Editing a nanobody against a bacterial Hpt domain-containing protein

The target, a bacterial Hpt domain-containing protein: MNDQPIFDKAGALERVEDDTELFFELIEMFFEDYDEQVTSIQSAISSSAAKELEETAHSIKSALGNIGAMKAYSLAYELEKLGREGSPNEGADLLGQLKESISLFQEEVESFRSSL

The starting binder, a 126-residue nanobody: QVQLVESGGGLVQAGDSLRLSCAASGRYTKFFPIAWFRQAPGKEREFVAAIQRLRESTYYADSVRGRFTISKDNAKNTVNLRMNSLKSEDTAIYYCAADANLFFPDYELPDDFYYWGQGTQVTVSS

The two are predicted to dock like this:
């Protein structure tokens, strides 16, 4: 049910109408902000800040969906739900899985870049 | 930081036109879809119109189709709502909303938008 690909390449390219330059621009935008976004999510979890967790998780979820990182998208959605439900302190394992999924996504995107 | 600021509201007569503007600021906001919602007293927020700026696709609620036009101005990073043939039923606070999800299809649900402006009042007298 929630077995999403690390990198949905076909879906990502369809969204940008096969404009690979635009796709890699979105990739650059994501990774420029990535460390700060992860830090914000970690901070929200550590301080039990439910609203902040919901907000920061929503932001990274949207960015992940734009670039086809669908496994990471699903994990960010779970973090967003934890913030919305008032359980931000339960997010540490999910954040760890999110970071791992994004690392794997980055590897797949670099493989794609090399194939062009 | 993403910020949205509406302008252009006011008091007009039925049949008149108004133009609302939503000015976006913040990194990459020129790609964000923008939707207009409105809320009349005692009612829930309702969808009015949306524009997906990457594909330049526009969407309208049935109640405004043919009367309202949503458009973008990339130079000013604004999205405008031109409202023609205004009716008293159009009286509401109009909000612009945006989200970093550039492609998802649920533009009609307020809960799918994270960023909101402060609202601008439109009053249509008969």
């Amino acid at each position: 049910m929630n077995d999403q690909p690390i990198f949905d390449k076909a879906g990502a390219l369809e969204r940008v109408e096969d404009d690979t330059e635009l796709f890699f621009e979105l990739i650059e935008m994501f990774f420029e902000d990535y460390d700060e976004q992860v830090t914000s999510i970690q901070s929200a979890i550590s301080s039990s800040a439910a609203k902040e967790l919901e907000e920061t998780a929503h932001s990274i979820k949207s960015a992940l969906g734009n670039i086809g990182a669908m496994k990471a998208y699903s994990l960010a959605y779970e973090l967003e739900k934890l913030g919305r439900e008032g359980s931000p302190n339960e997010g540490a394992d999910l954040l760890g899985q999110l970071k791992e999924s994004i690392s794997l996504f980055q590897e797949e995107v670099e493989s794609f870049r090399s194939s062009l | 930081q993403v910020q949205l600021v509406e302008s252009g509201g006011g008091l007009v007569q039925a049949g008149d036109s108004l133009r609302l503007s939503c000015a976006a600021s913040g990194r990459y906001t020129k790609f964000f879809p923008i939707a207009w919602f409105r809320q009349a007293p005692g009612k829930e927020r309702e969808f009015v119109a949306a524009i997906q700026r990457l594909r330049e696709s526009t969407y309208y609620a049935d109640s405004v189709r043919g009367r309202f036009t949503i458009s973008k101005d990339n130079a000013k990073n604004t999205v405008n709502l031109r409202m023609n043939s205004l009716k008293s039923e159009d009286t509401a606070i109009y909000y612009c909303a945006a989200d970093a999800n550039l492609f998802f299809p649920d533009y009609e649900l307020p809960d799918d938008f994270y960023y909101w402006g402060q609202g601008t009042q439109v009053t249509v007298s008969s």

The site was largely helical. At the start, the binder's CDR1 loop met target Met29 and the acidic pair Glu32 and Asp33, while CDR3 reached target Arg15, Glu55, His58, Ser62 and Asn66. Residues are numbered sequentially along each chain, not by an antibody scheme.

All structures and binding effects described here were computed, and none was measured. Each trial edited the reference, meaning the best binder up to that point, and was compared with it.

Trial 1. Serine in place of Ala100 left the score about level, and the reference stood. Both residues hydrogen-bonded to target Asn66 through the backbone, which needs no particular side chain. The added hydroxyl found no partner.

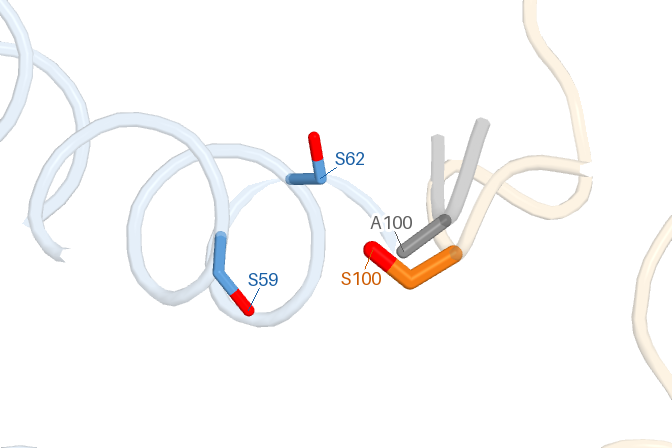
Serine in place of Ala100 near target Ser59 and Ser62, with the old side chain gray, the new one orange and target residues blue. These views use one predicted model apiece and draw its polar contacts as dashes; only those that persist from model to model count as bonds in the text.

Trial 2. Glutamate in place of Ala100, with alanine in place of Asn101, was predicted to stabilize the complex and became the reference. Glu100 kept the backbone bond and also packed against and hydrogen-bonded to target Ser59, plausibly because it reaches farther than alanine or serine. Ala101 gave up most of the contact with target Ser62. Elsewhere, binder Arg55 gained a salt bridge to target Glu17, and binder Phe103 lost its packing on target Asn66.

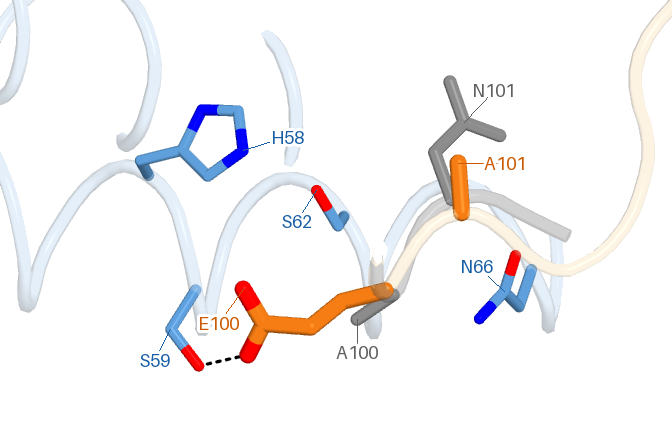
Glutamate in place of Ala100 and alanine in place of Asn101, with target His58, Ser59, Ser62 and Asn66.

Trial 3. Arginine in place of Tyr28 was superior by the score and was kept. Tyrosine had rested on target Met29 and hydrogen-bonded to target Glu32. Arginine preserved the packing while forming salt bridges to target Glu32 and Asp33. This lone edit suggests that the patch suits a long side chain with a positive tip.

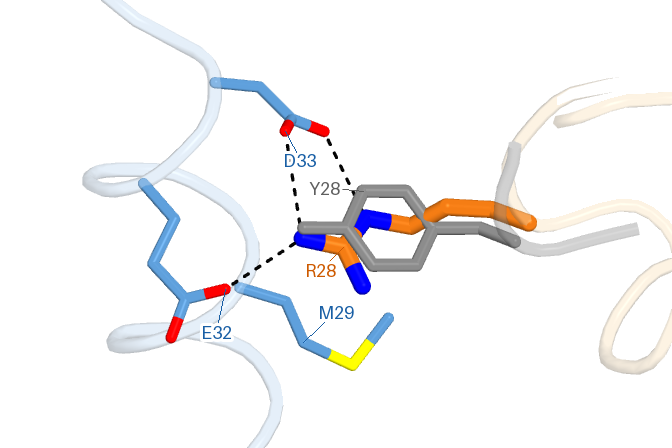
Arginine in place of Tyr28, beside target Met29, Glu32 and Asp33.

Trial 4. Lysine in place of Arg28 and phenylalanine in place of Leu102 were together predicted to destabilize the complex, and were dropped. Lysine still packed on target Met29, bonded to its backbone and paired with target Asp33, but lost the bridge to target Glu32. Phe102 added packing on target Leu26 and Met29. More contact did not mean a better design, perhaps because lysine spans two carboxylates less readily than arginine.

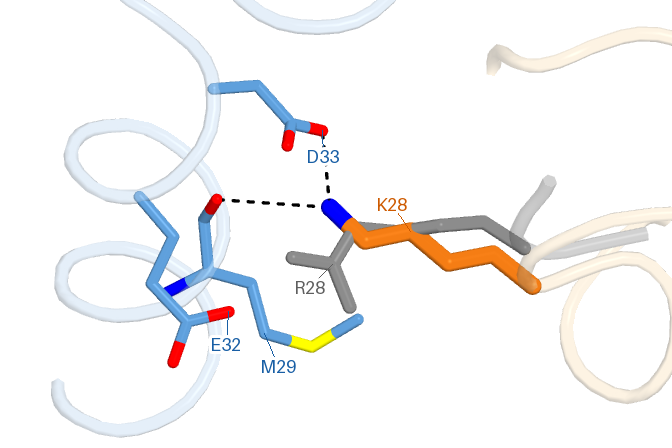
Lysine in place of Arg28, beside target Met29, Glu32 and Asp33.

Trial 5. Arginine in place of Lys30, leucine in place of Phe31 and leucine in place of Arg55 gave a design superior by the score, the new reference. Arg55 had by now only grazed target Val16 and Glu17, whereas Leu55 packed against Glu17, whose carbon stem offers some nonpolar surface. Leu31 kept the contact with target Met29, and position 30 had no lasting contact either way. Binder Phe103 regained target Asn66, while binder Asp99 lost its hydrogen bond to target His58.

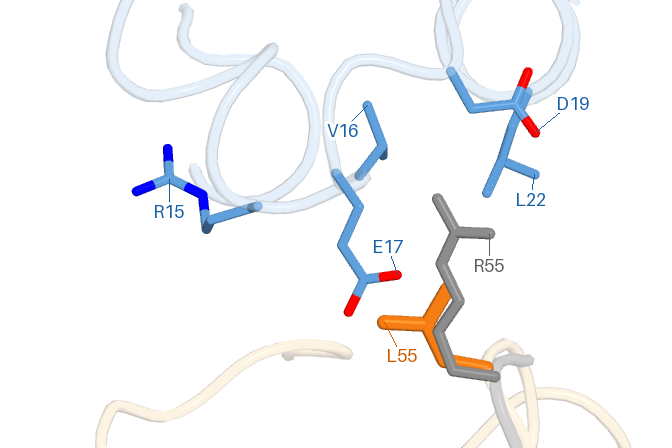
Leucine in place of Arg55, with target Arg15, Val16, Glu17, Asp19 and Leu22.

Trial 6. Arginine in place of Leu54, tryptophan in place of Asp99 and methionine in place of Phe103 were predicted to destabilize the complex severely and were discarded. No reliable binding geometry emerged, so only the old contacts offer clues. Leu54 had packed on target Leu22, and Phe103 on target Arg15, Val16, Leu26 and Asn66; Asp99 had hardly touched the target. Adding charge and removing a ring may both have disturbed nonpolar packing.

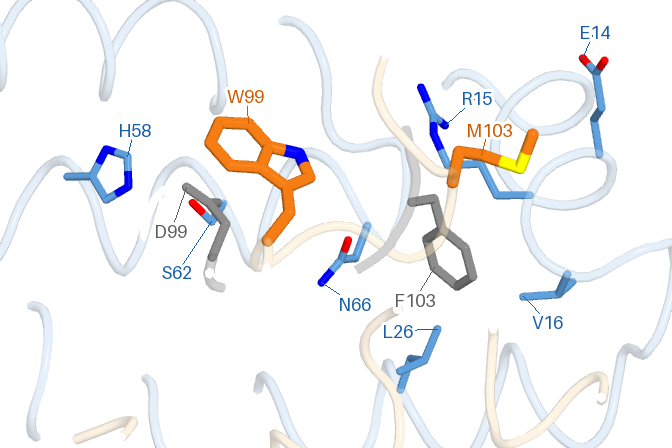
Methionine in place of Phe103 and tryptophan in place of Asp99, with target Glu14, Arg15, Val16, Leu26, His58, Ser62 and Asn66.

Trial 7. With leucine in place of Arg27, proline in place of Arg28 and asparagine in place of Leu55, the design was far inferior by the score and was set aside. It could not be placed on the target with confidence. The edits removed both arginines' salt bridges to the acidic patch, along with the leucine lying on target Glu17. Proline may also have distorted CDR1.

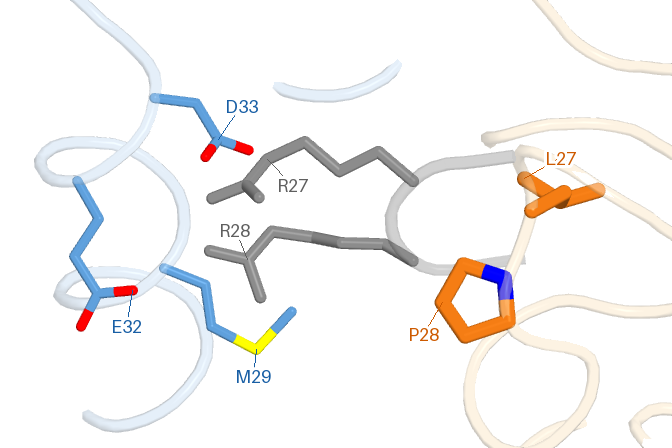
Proline in place of Arg28 and leucine in place of Arg27, laid onto the earlier design's pose near target Met29, Glu32 and Asp33.

Trial 8. Phenylalanine in place of Arg27, lysine in place of Leu55 and lysine in place of Ala101 were predicted to be strongly destabilizing, so the reference held. The arrangement of the chains became uncertain. Phenylalanine could not replace the salt bridge to target Asp33, and lysine may have been too large where Ala101 had skimmed target Ser62 and Asn66.

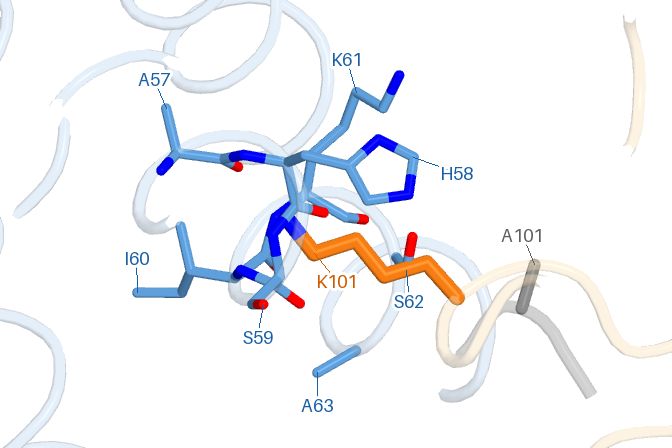
Lysine in place of Ala101, laid onto the earlier design's pose beside target Ala57 through Ala63.

Trial 9. Aspartate in place of Ala101, threonine in place of Phe103 and isoleucine in place of Tyr114 made the design greatly inferior by the score, and none was kept. No dependable pose was found. Two rings had gone at once: Phe103 from the patch around target Val16 and Leu26, and Tyr114 from target His58. Smaller, branched side chains probably could not cover the same surfaces.

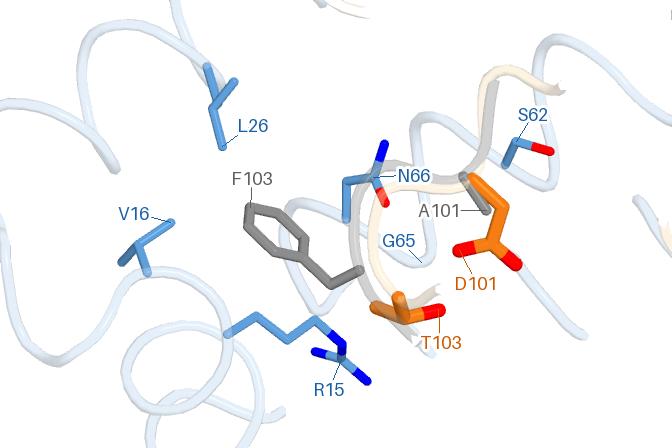
Threonine in place of Phe103 and aspartate in place of Ala101, with target Arg15, Val16, Leu26, Ser62, Gly65 and Asn66.

Trial 10. Serine in place of Asp99, with tyrosine in place of Phe113, was predicted to stabilize the complex, and the pair entered the reference. Asp99 had only brushed target His58 and Ser62, and neither new residue touched the target consistently. The contacts do not explain the gain, though shedding a negative charge may help against an acidic target.

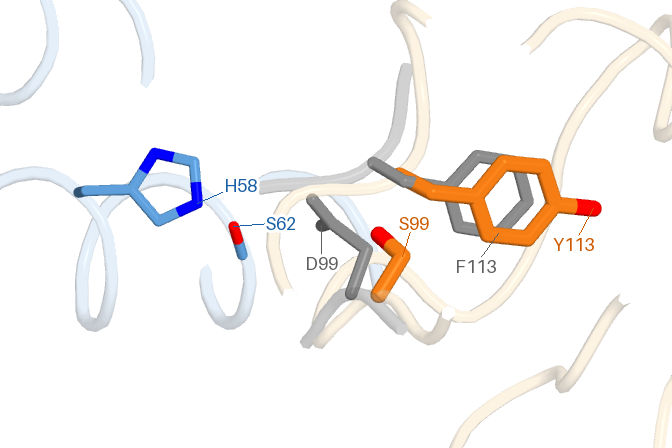
Serine in place of Asp99 and tyrosine in place of Phe113, with target His58 and Ser62.

Trial 11. Tryptophan in place of Leu54 and histidine in place of Tyr114 proved far inferior by the score and were rejected. The model gave no trustworthy placement. Tryptophan may have been too bulky against target Leu22, or histidine too small and polar to replace tyrosine on target His58.

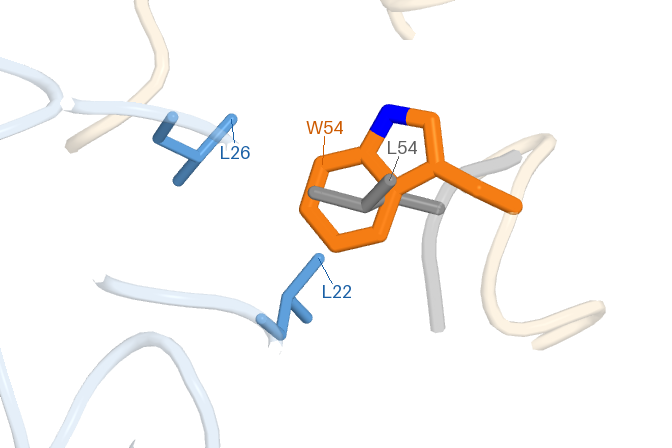
Tryptophan in place of Leu54, laid onto the earlier design's pose near target Leu22 and Leu26.

Trial 12. Lysine in place of Arg27, arginine in place of Phe103 and asparagine in place of Tyr114 brought a large predicted destabilization and were not retained. The binding mode was unresolved. Lysine preserved the charge that had paired with target Asp33, but both aromatic contacts were removed, and Arg103 would probably face the like charge of target Arg15.

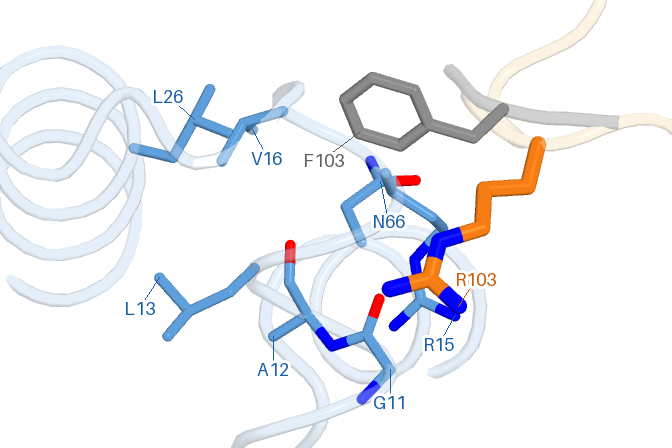
Arginine in place of Phe103, laid onto the earlier design's pose near target Gly11, Ala12, Leu13, Arg15, Val16, Leu26 and Asn66.

Trial 13. Tyrosine in place of Arg28, histidine in place of Ala101 and tryptophan in place of Phe103 left the design markedly inferior by the score, without a credible pose. The reference stayed. Restoring tyrosine undid the edit of trial 3, giving up the salt bridges to target Glu32 and Asp33. The larger side chains at 101 and 103 may also have crowded the area around target Asn66.

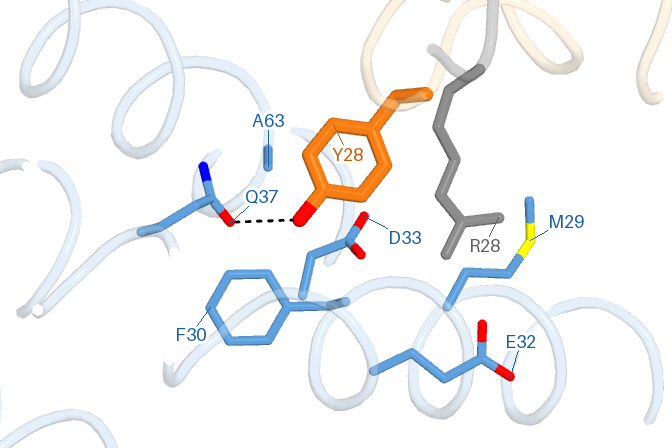
Tyrosine in place of Arg28, with target Met29, Phe30, Glu32, Asp33, Gln37 and Ala63.

Trial 14. Isoleucine in place of Pro33 and glutamate in place of Asp111 were predicted to stabilize the complex and were carried forward. Neither position had a lasting target contact before or after, but the binder shifted. Its Arg27 left target Asp33 to pack on target Thr56 and hydrogen-bond to target Ser59 and the backbone of Glu55. Binder Arg28 lost its contacts with target Met29 and Glu32. The effect was presumably indirect, perhaps because removing proline let CDR1 rearrange.

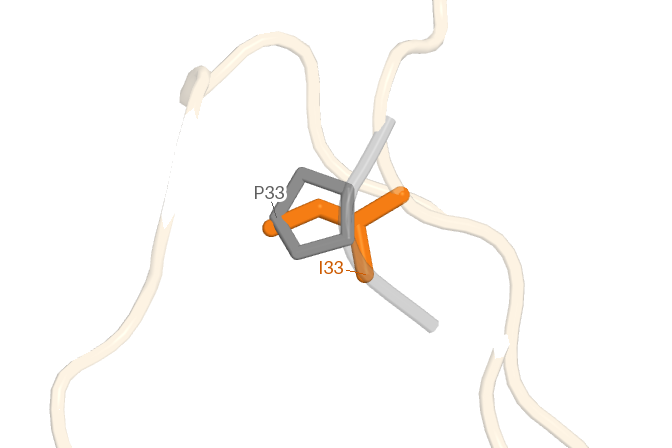
Isoleucine in place of Pro33, with no target residue close enough to be drawn.

Trial 15. Lysine in place of Arg28, this time with leucine in place of Phe32, was inferior by the score and was dropped. In the shifted pose, Arg28 bridged target Asp33 and Glu36, while lysine held only Asp33, echoing trial 4. Leu32 also gave up the ring's packing on target Met29 and merely grazed target Asn66. Either loss could account for the result.

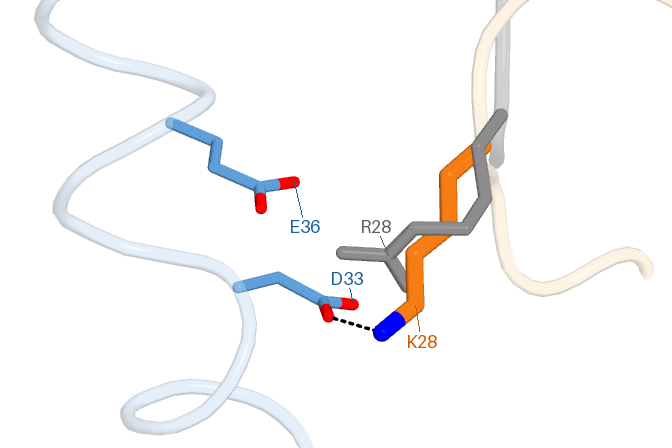
Lysine in place of Arg28, beside target Asp33 and Glu36.

Trial 16. Glutamine in place of Arg30 and arginine in place of Leu102 were predicted to destabilize the complex greatly, and were discarded. The pose became unreliable. Arg30 had by now come to lie on target Met29 and form salt bridges to target Glu32 and Asp33, which neutral glutamine cannot do. Arg102 would bring a charge to where leucine had packed on target Leu26.

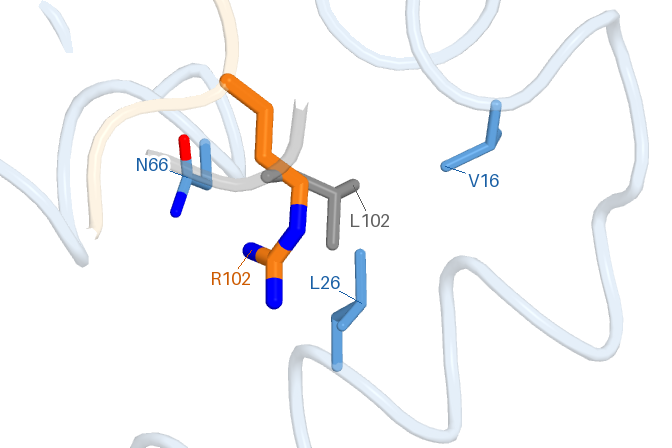
Arginine in place of Leu102, with target Val16, Leu26 and Asn66.

Trial 17. Lysine in place of Tyr114, with glutamine in place of Tyr115, was far inferior by the score and was not kept. Lys114 still lay against target His58 but lost the hydrogen bond to target Glu54, and Gln115 lost the one to target Ser59. The binder moved, and its Arg27 let go of target Glu55, Thr56 and Ser59. One or both tyrosines may have helped hold this end in position.

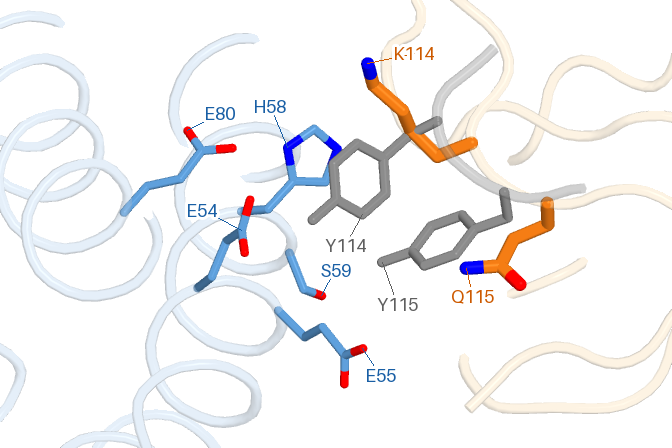
Lysine in place of Tyr114 and glutamine in place of Tyr115, with target Glu54, Glu55, His58, Ser59 and Glu80.

Trial 18. Asparagine in place of Gln52, leucine in place of Arg53 and valine in place of Leu102 were predicted to stabilize the complex and became the reference. Positions 52 and 53 made no persistent target contact. Val102 kept the packing on target Leu26 and Asn66 and the backbone bond to Asn66, and added target Arg15. Binder Phe32 and Leu54 gained packing on target Leu26, and binder Leu55 on target Glu17. The loops may have settled more snugly, though no single edit can be credited.

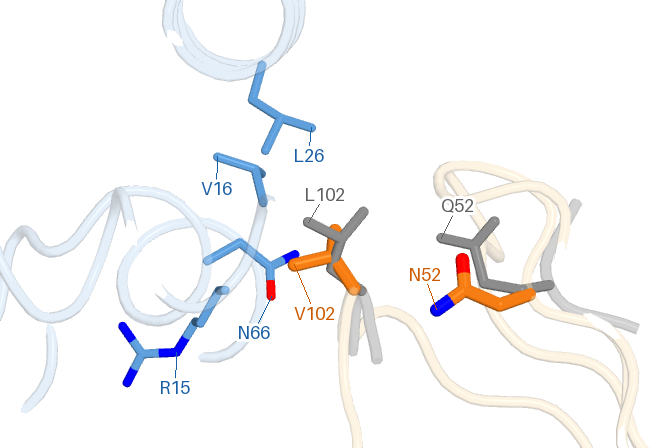
Valine in place of Leu102 and asparagine in place of Gln52, with target Arg15, Val16, Leu26 and Asn66.

The design from trial 18 was the best overall. It was far superior to the start by the score, and its interface was modelled with confidence.

Its sequence: QVQLVESGGGLVQAGDSLRLSCAASGRRTRLFIIAWFRQAPGKEREFVAAINLLLESTYYADSVRGRFTISKDNAKNTVNLRMNSLKSEDTAIYYCAASEAVFFPDYELPEDYYYWGQGTQVTVSS

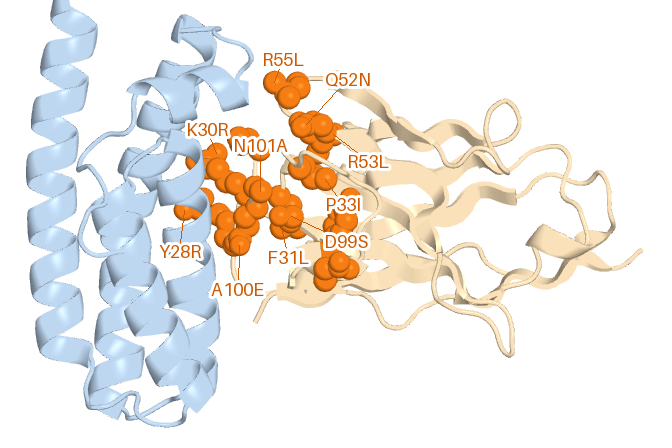
The whole final complex, with the target pale blue, the binder pale orange and side chains that differ from the start as orange spheres.

Against this target, the predictions favor arginines in CDR1. Binder Arg28 and Arg30 paired with target Glu32, Asp33 and Glu36 between them, and Arg27 hydrogen-bonded to target Ser59 and the Glu55 backbone. The evidence was cleanest at position 28, where arginine was tested alone.

They also favor nonpolar side chains across target Arg15, Glu17, Leu22, Leu26 and Met29: phenylalanine at binder positions 32 and 103, leucine at 54 and 55, and a compact residue such as valine at 102. The binder backbone at 100 and 102 bonded to target Asn66. Around target His58 and Ser59, the preferred binder residues were glutamate at 100 and tyrosine at 114 and 115, with small residues at 99 and 101.

The predictions argue against replacing the CDR1 arginines, even with lysine, against charge or extra bulk at 54 and 102, and against replacing Phe103 or Tyr114. These warnings come from combined edits, so each is tentative for any one position. Residues without target contacts are also worth varying, since changes there twice improved the prediction.